Designing a minibinder against a Collinsella DUF4406 protein

The target is the DUF4406 domain-containing protein from Collinsella sp. AF31-11.

Target sequence: MKKAMISQPMAGKTDEEIVEDRERAVAALTAMGYEVVNTYFSDKWYSDEAMKGRGVVQVPLCYLAKSLENMSLCHAAYFVKGWEDARGCRIEHEAAEAYGLEVIHE

Starting binder: NEEEERRRKKLARKASKRQIKAFRKMKKASGDEEGEEEEEERLERQLENLKNFIFNLPRIKKYYQ

This is the structural model for those sequences.
């Protein structure tokens, strides 16, 4: 089964809005036959204490690195409307294009 | 904090119910029984992924944008 990741903007949105955006993306990808892959930030590796203990200096970059690693499992990347305004989404979009993933825009 | 955790649990329950309802409606309309076990396992993975996303959201919002 083909896999996809979701890139969605979050700044200025409520938790409910973020979840609704994700649900809509999941529904669209499921209808296209994709299985959605999540990036999970476990307490073991991604708590503030854990990251500091292993020498992470640039925490947002560390988070993005994990997202890009999970993107490597995927055939497609789905970009929620408004992604252009989010730095992380723009970088993910560039990576998806440069490495030949199917790019799906909401 | 405990209030935030309670809100996360409520949000996860609501989102999961919507996903189950949508999946069952789609499955009923198709009438296809082949791969039914695979589709149910897929639904279960999607629900767990959504729950994990919701519970991880405070961390994601803090750093991932």
């Amino acid at each position: 089964m083909k896999k996809a990741m979701i890139s969605q903007p979050m700044a200025g949105k409520t938790d409910e809005e973020i979840v609704e955006d994700r649900e809509r993306a999941v529904a669209a990808l499921t209808a296209m036959g994709y299985e959605v892959v999540n990036t999970y930030f476990s307490d073991k590796w991604y708590s503030d204490e854990a990251m500091k203990g292993r020498g992470v200096v640039q925490v947002p970059l560390c988070y993005l690195a994990k997202s890009l690693e999970n993107m490597s499992l995927c055939h497609a990347a789905y970009f929620v409307k408004g992604w252009e305004d989010a730095r992380g989404c723009r970088i993910e979009h560039e990576a998806a294009e440069a490495y030949g993933l199917e790019v799906i825009h909401e | 904090n405990e209030e935030e955790e309670r809100r996360r649990k409520k949000l996860a329950r609501k989102a999961s119910k919507r996903q189950i309802k949508a999946f069952r409606k789609m499955k009923k309309a198709s009438g296809d029984e082949e791969g039914e076990e695979e589709e149910e396992e897929r639904l279960e993975r999607q629900l767990e992924n959504l729950k994990n996303f919701i519970f991880n959201l405070p961390r994601i919002k803090k750093y991932y944008q």

The structures and binding effects described here are a model's computed estimates, and none has been measured.

The first design makes two edits to the binder, R8→H and N52→F. R8, in the first helix, forms a salt bridge with target D15, and N52, in the second, rests against target Y40. This variant is predicted to bind less avidly than the starting design, which remains the current lead. F52 reaches target N38 as well as Y40, but H8 finds no steady partner. The lost charge pair may outweigh the added surface, though the edits cannot be separated.

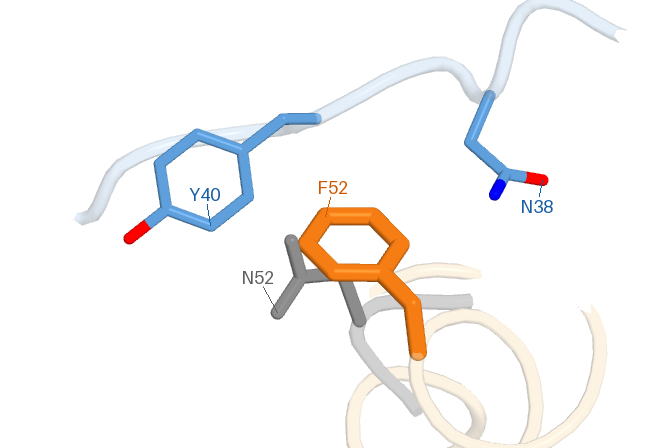
N52→F beside target N38 and Y40, with the old side chain gray, the new one orange and target residues blue. Dashes in these pictures mark polar contacts in a single prediction; a bond that most other predictions lack is treated as absent in the text.

Next come F53→Y and R59→H, both in the second helix. F53 lies against target M10, I18 and R22, while R59 pairs with target D43 and hydrogen-bonds to the backbone of target F41 and Y46. The predicted verdict is destabilizing for binding. Y53 hydrogen-bonds to target Q8 but leaves M10 and I18, and H59 trades the salt bridge and backbone bonds for hydrogen bonds to target D43 and Y63. These are probably poor replacements for nonpolar packing and a charge pair.

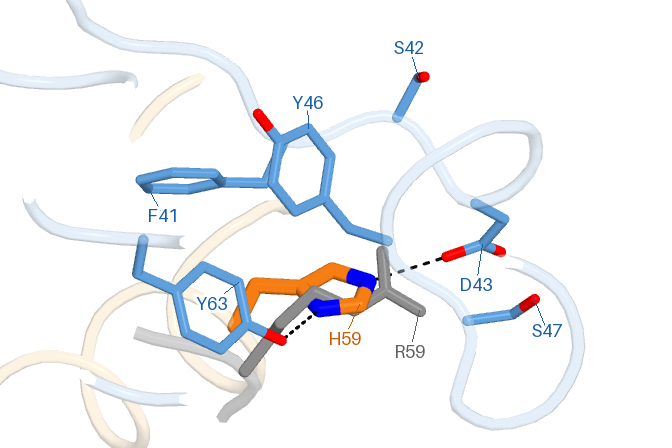
R59→H among target F41, D43, Y46 and Y63.

L11→A changes a first-helix leucine that covers target D15, E16 and V19. The binder bearing it is predicted to engage the target far less tightly than the current lead. A11 makes no steady contact, and the neighboring R8 loses its bridge to target D15. Leucine's reach seems to help seat this helix.

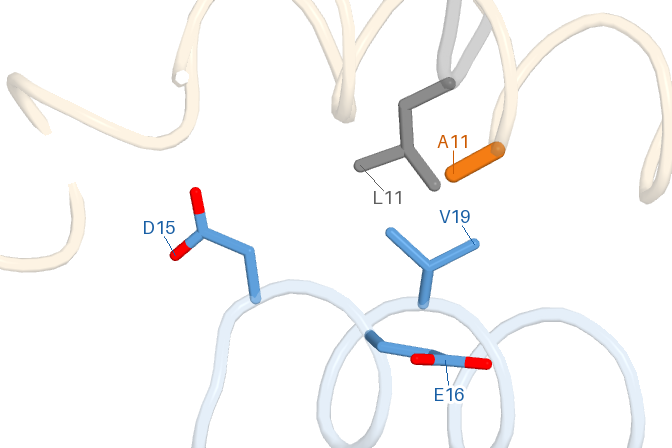
L11→A opposite target D15, E16 and V19.

E4→K is paired with L57→H. E4 sits near the like charge of target D15, and L57 touches target M10, D15 and I18. This variant is expected to bind much less avidly than the current lead. K4 picks up no steady contact, while H57 hydrogen-bonds to D15 and loses M10. Removing a repulsion should help, so I suspect the polar ring in a partly greasy site.

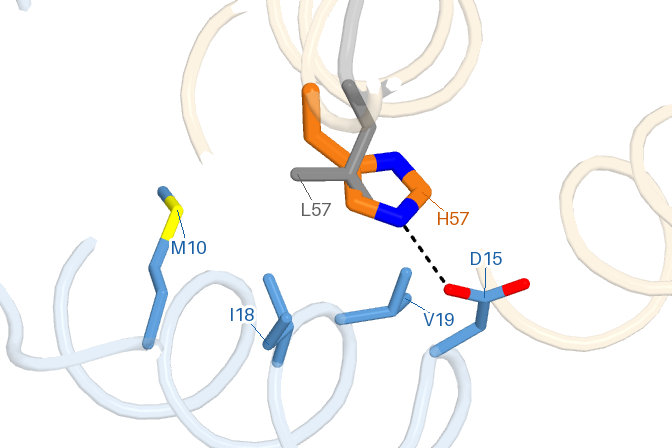
L57→H with target M10, D15, I18 and V19.

F53→W and R59→Q revisit the ring against target M10, I18 and R22 and the arginine paired with target D43. The computed effect on binding is destabilizing. W53 keeps the old contacts and extends to target Q8, N38 and Y40, but Q59 retains only a hydrogen bond to D43. Both designs that replace R59 lose its salt bridge and fall behind, although both also change F53.

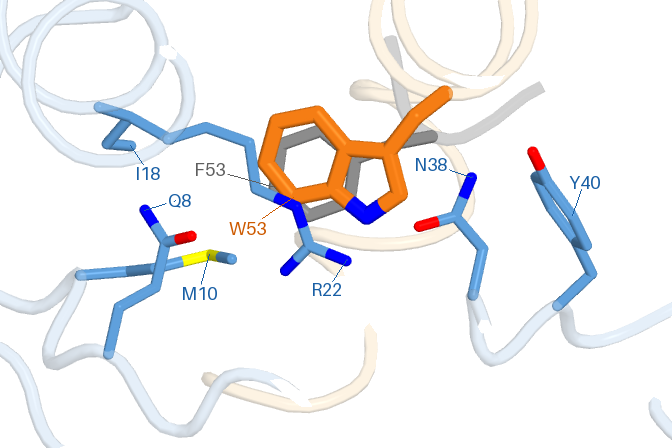
F53→W amid target Q8, M10, I18, R22, N38 and Y40.

Y63→S alters the end of the binder's second helix, where the tyrosine hydrogen-bonds to target D48 and leans on target V59 and Y63. The binder bearing it is expected to hold less tightly than the current lead. S63 touches target F41 and Y63 but misses V59 and D48, and binder K62 loses its bridge to D48. Serine may simply be too small.

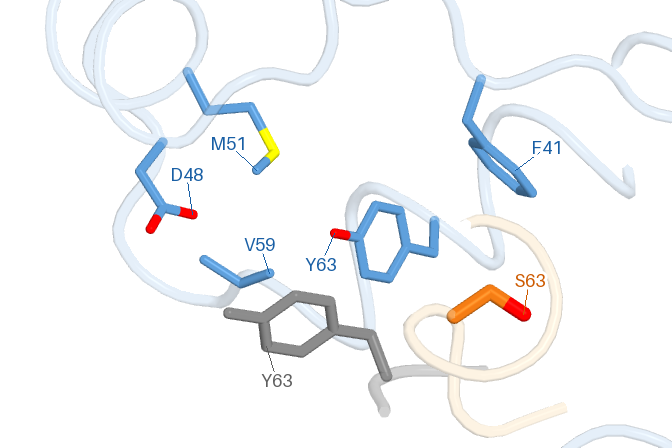
Y63→S near target F41, D48, V59 and Y63.

Y63→M replaces the same tyrosine, with its bond to target D48. This variant is predicted to bind about as well as the current lead, and is not carried forward. M63 settles against target Y63, L64 and S67. Taken with the serine result, this suggests that bulk matters more here than the hydrogen bond.

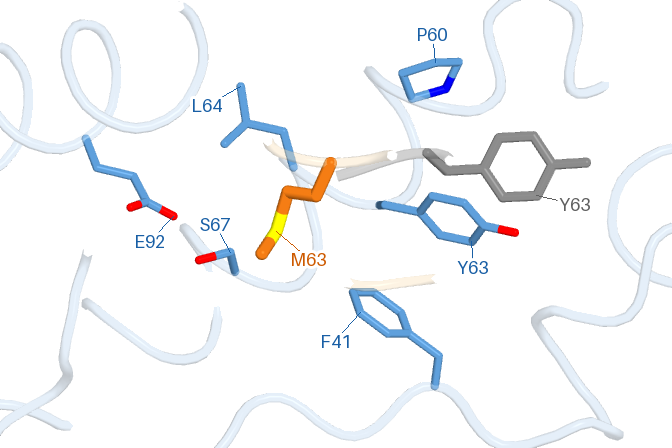
Y63→M near target Y63, L64 and S67, with the old binder laid onto the new pose.

The next design combines R8→E and R42→K. R8 pairs with target D15, and R42, in the second helix, touches target M1 and hydrogen-bonds to the backbone of target T30 and Y34. The prediction is that binding is destabilized. Neither new residue makes a steady contact. Glutamate cannot pair with D15, and lysine lacks arginine's forked hydrogen-bonding head, so either could be responsible.

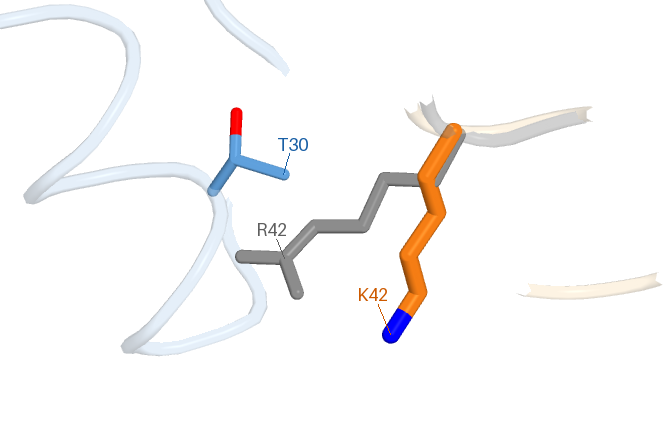
R42→K near target T30, with the old binder laid onto the new pose.

L11→F and I54→V change two residues that meet target V19, with L11 also covering D15 and E16. The binder bearing them is predicted to engage far less tightly than the current lead. Both new side chains keep the same partners, so their contacts do not explain the drop. The fit around V19 may be sensitive to shape.

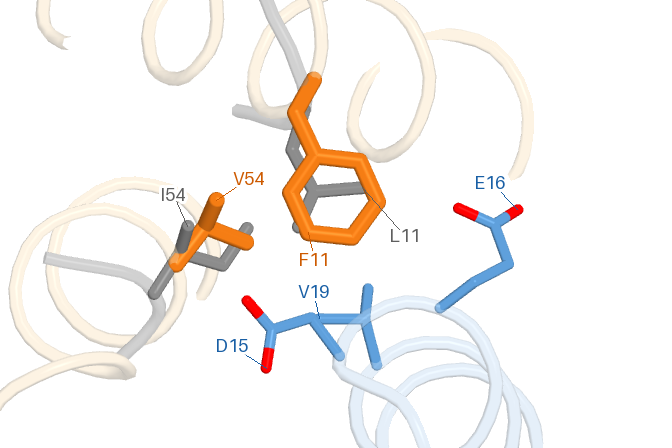
L11→F and I54→V around target D15, E16 and V19.

R45→Y and F53→A replace, respectively, a salt bridge to target E35 and the ring against target M10, I18 and R22. This variant is expected to bind far less avidly than the current lead. The model cannot place it with any confidence, so there are no new contacts to read. Losing a large central hydrophobe is a plausible cause, but R45→Y may contribute.

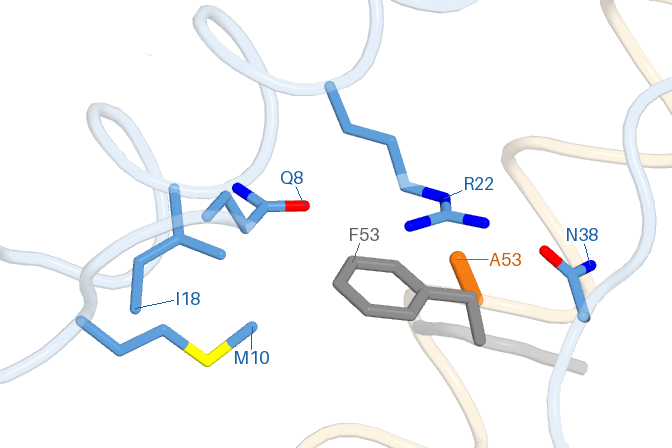
F53→A with target Q8, M10, I18, R22 and N38.

K61→E reverses the charge of a second-helix lysine that pairs with target D15 and lies along I18. The computed verdict is destabilizing for binding. E61 touches target M10 but puts a negative charge near D15. An attraction has become a repulsion, which probably accounts for the loss.

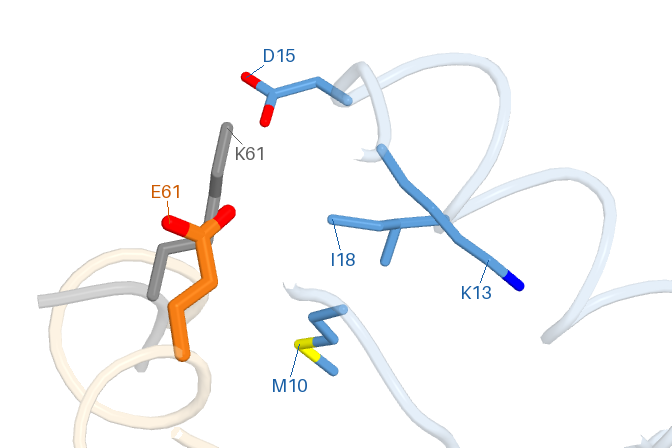
K61→E near target M10, K13, D15 and I18.

L11→P returns to the leucine over target D15, E16 and V19. The binder bearing it is expected to engage less tightly than the current lead. P11 has no steady contact, and binder R8 and R18 lose their bridges to target D15 and E23. Proline removes leucine's reach and may distort the helix, though the contacts do not explain why alanine fares worse still.

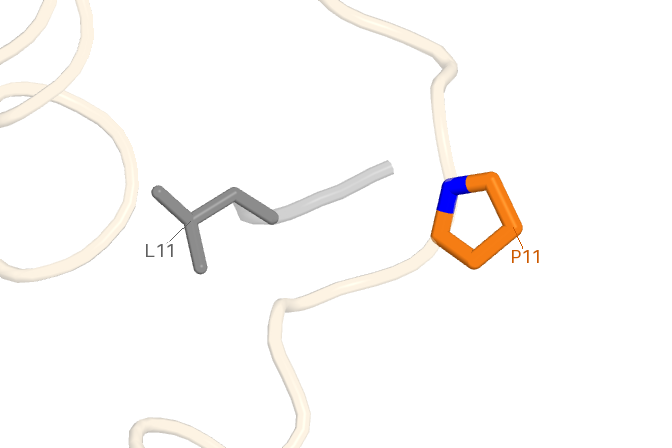
L11→P, with the old binder laid onto the new pose and no target residue close enough to draw.

I60→L swaps isomers at a second-helix position touching target M10 and F41. This variant is predicted to bind more avidly than the current lead, and it takes over that role. L60 keeps the same partners, while binder Y64 gains contact with target E92 and binder Q65 forms a backbone hydrogen bond with target R87. Leucine suits a helix better than beta-branched isoleucine and may let the tail settle, despite some lost packing at binder R59 and Y64.

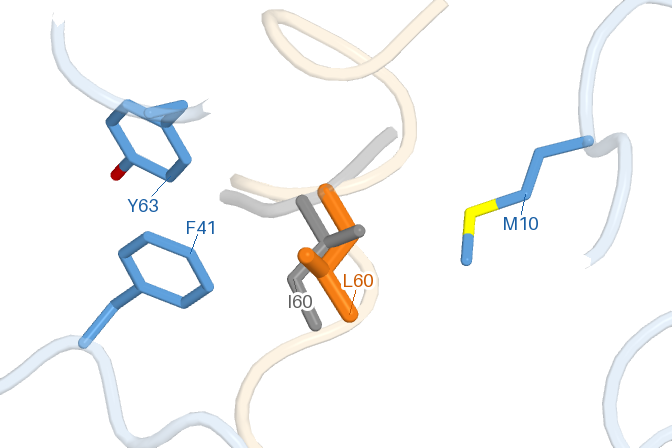
I60→L with target M10, F41 and Y63.

On that background come R42→M and R45→F. Here R42 touches target M1, and R45 pairs with target E35. The predicted effect is destabilizing for binding. M42 contacts M1 and E35, and F45 also lies against E35. Nonpolar contact with a glutamate is presumably a poor substitute for positive charge nearby.

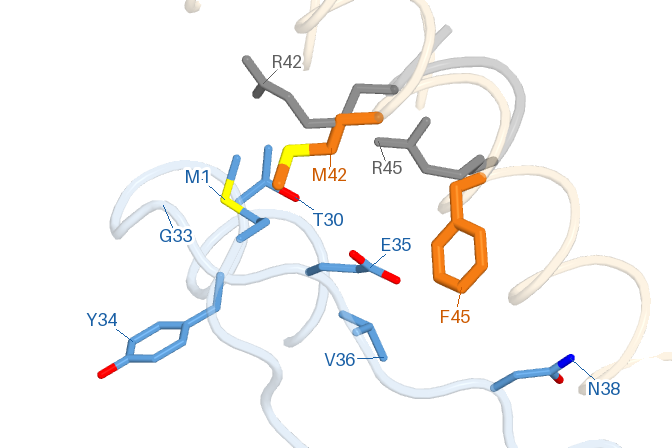
R42→M and R45→F near target M1, T30, Y34 and E35.

F23→M changes a first-helix residue with no steady target contact. The binder bearing it is predicted to engage less tightly than the current lead. M23 makes none either, so the interface offers no explanation. The ring may help support the binder's own fold.

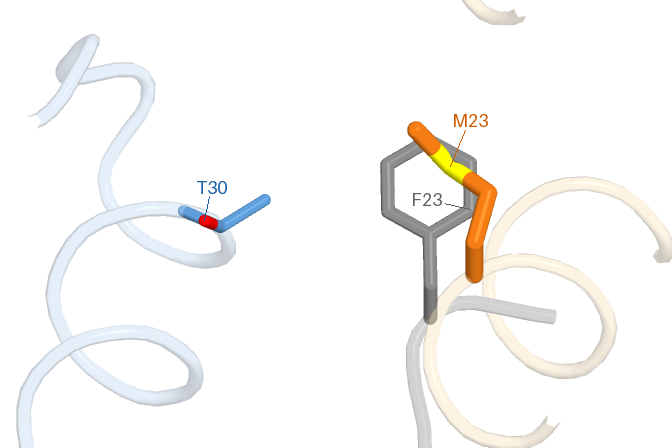
F23→M near target T30.

R18→I comes with Q65→D. R18, in the first helix, pairs with target E23, and the terminal Q65 makes backbone hydrogen bonds with target R87 and G88. This variant is expected to bind less avidly than the current lead. D65 preserves those bonds, whereas I18 only grazes E23. The missing salt bridge is the more obvious suspect, though the new acid could also matter.

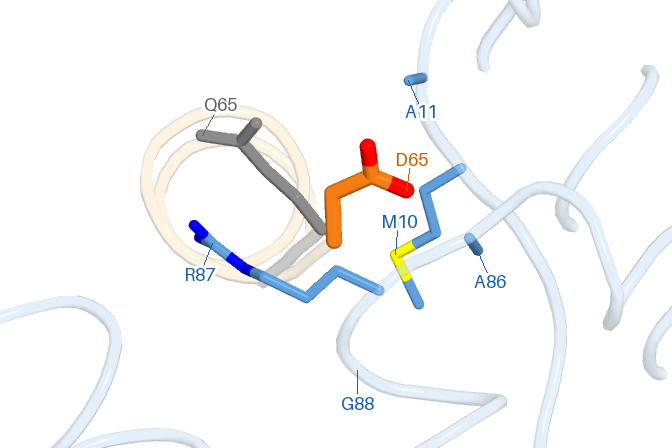
Q65→D beside target M10, A11, A86, R87 and G88.

Q46→I is combined with Q65→N. Q46, in the second helix, just brushes target V26 and T30, and Q65 is backbone-bonded to target R87 and G88. The computed verdict is stabilizing for binding, and this design becomes the current lead. I46 sits against T30, and binder A15 and Q19 gain contacts with target E23 and V26. N65 only skims the target, and binder R45 loses its bridge to E35. Better nonpolar packing near T30 may explain the gain, but neither edit is tested alone.

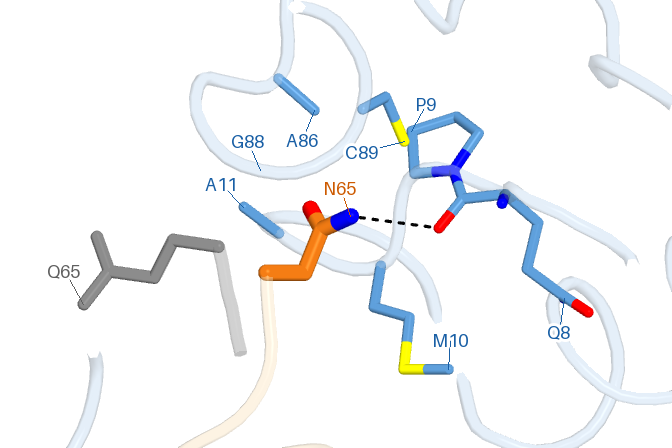
Q65→N near target M10, A11, A86 and G88.

The best design overall carries Q46→I, I60→L and Q65→N. It is predicted to bind far better than the starting design, with a confidently modelled interface.

Its sequence is: NEEEERRRKKLARKASKRQIKAFRKMKKASGDEEGEEEEEERLERILENLKNFIFNLPRLKKYYN

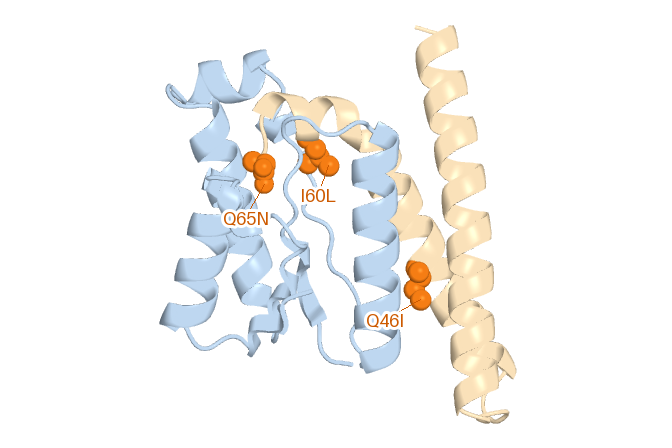
The whole final complex, with the target pale blue, the binder pale orange and side chains that differ from the start as orange spheres.

The predictions favor a binder that lays well-fitted nonpolar side chains along this target: L11 and I54 at target V19, F53 at target M10, I18 and R22, L60 at target M10 and F41, and probably L57 beside target D15 and I46 at target T30. Binder position 63 needs bulk, with tyrosine or methionine serving about equally, and F23 is worth keeping.

Around that core, they favor positive charges facing the target's acids. The clearest case is binder K61 at target D15. The evidence for binder R8 at D15, R18 at E23, R59 at D43 and R42 near the T30 and Y34 backbone comes only from paired edits, and the bridge from binder R45 to E35 appears dispensable. The changes to avoid are acids facing target D15, alanine or proline at binder position 11, serine at 63, and probably small or polar replacements at 53 and 57.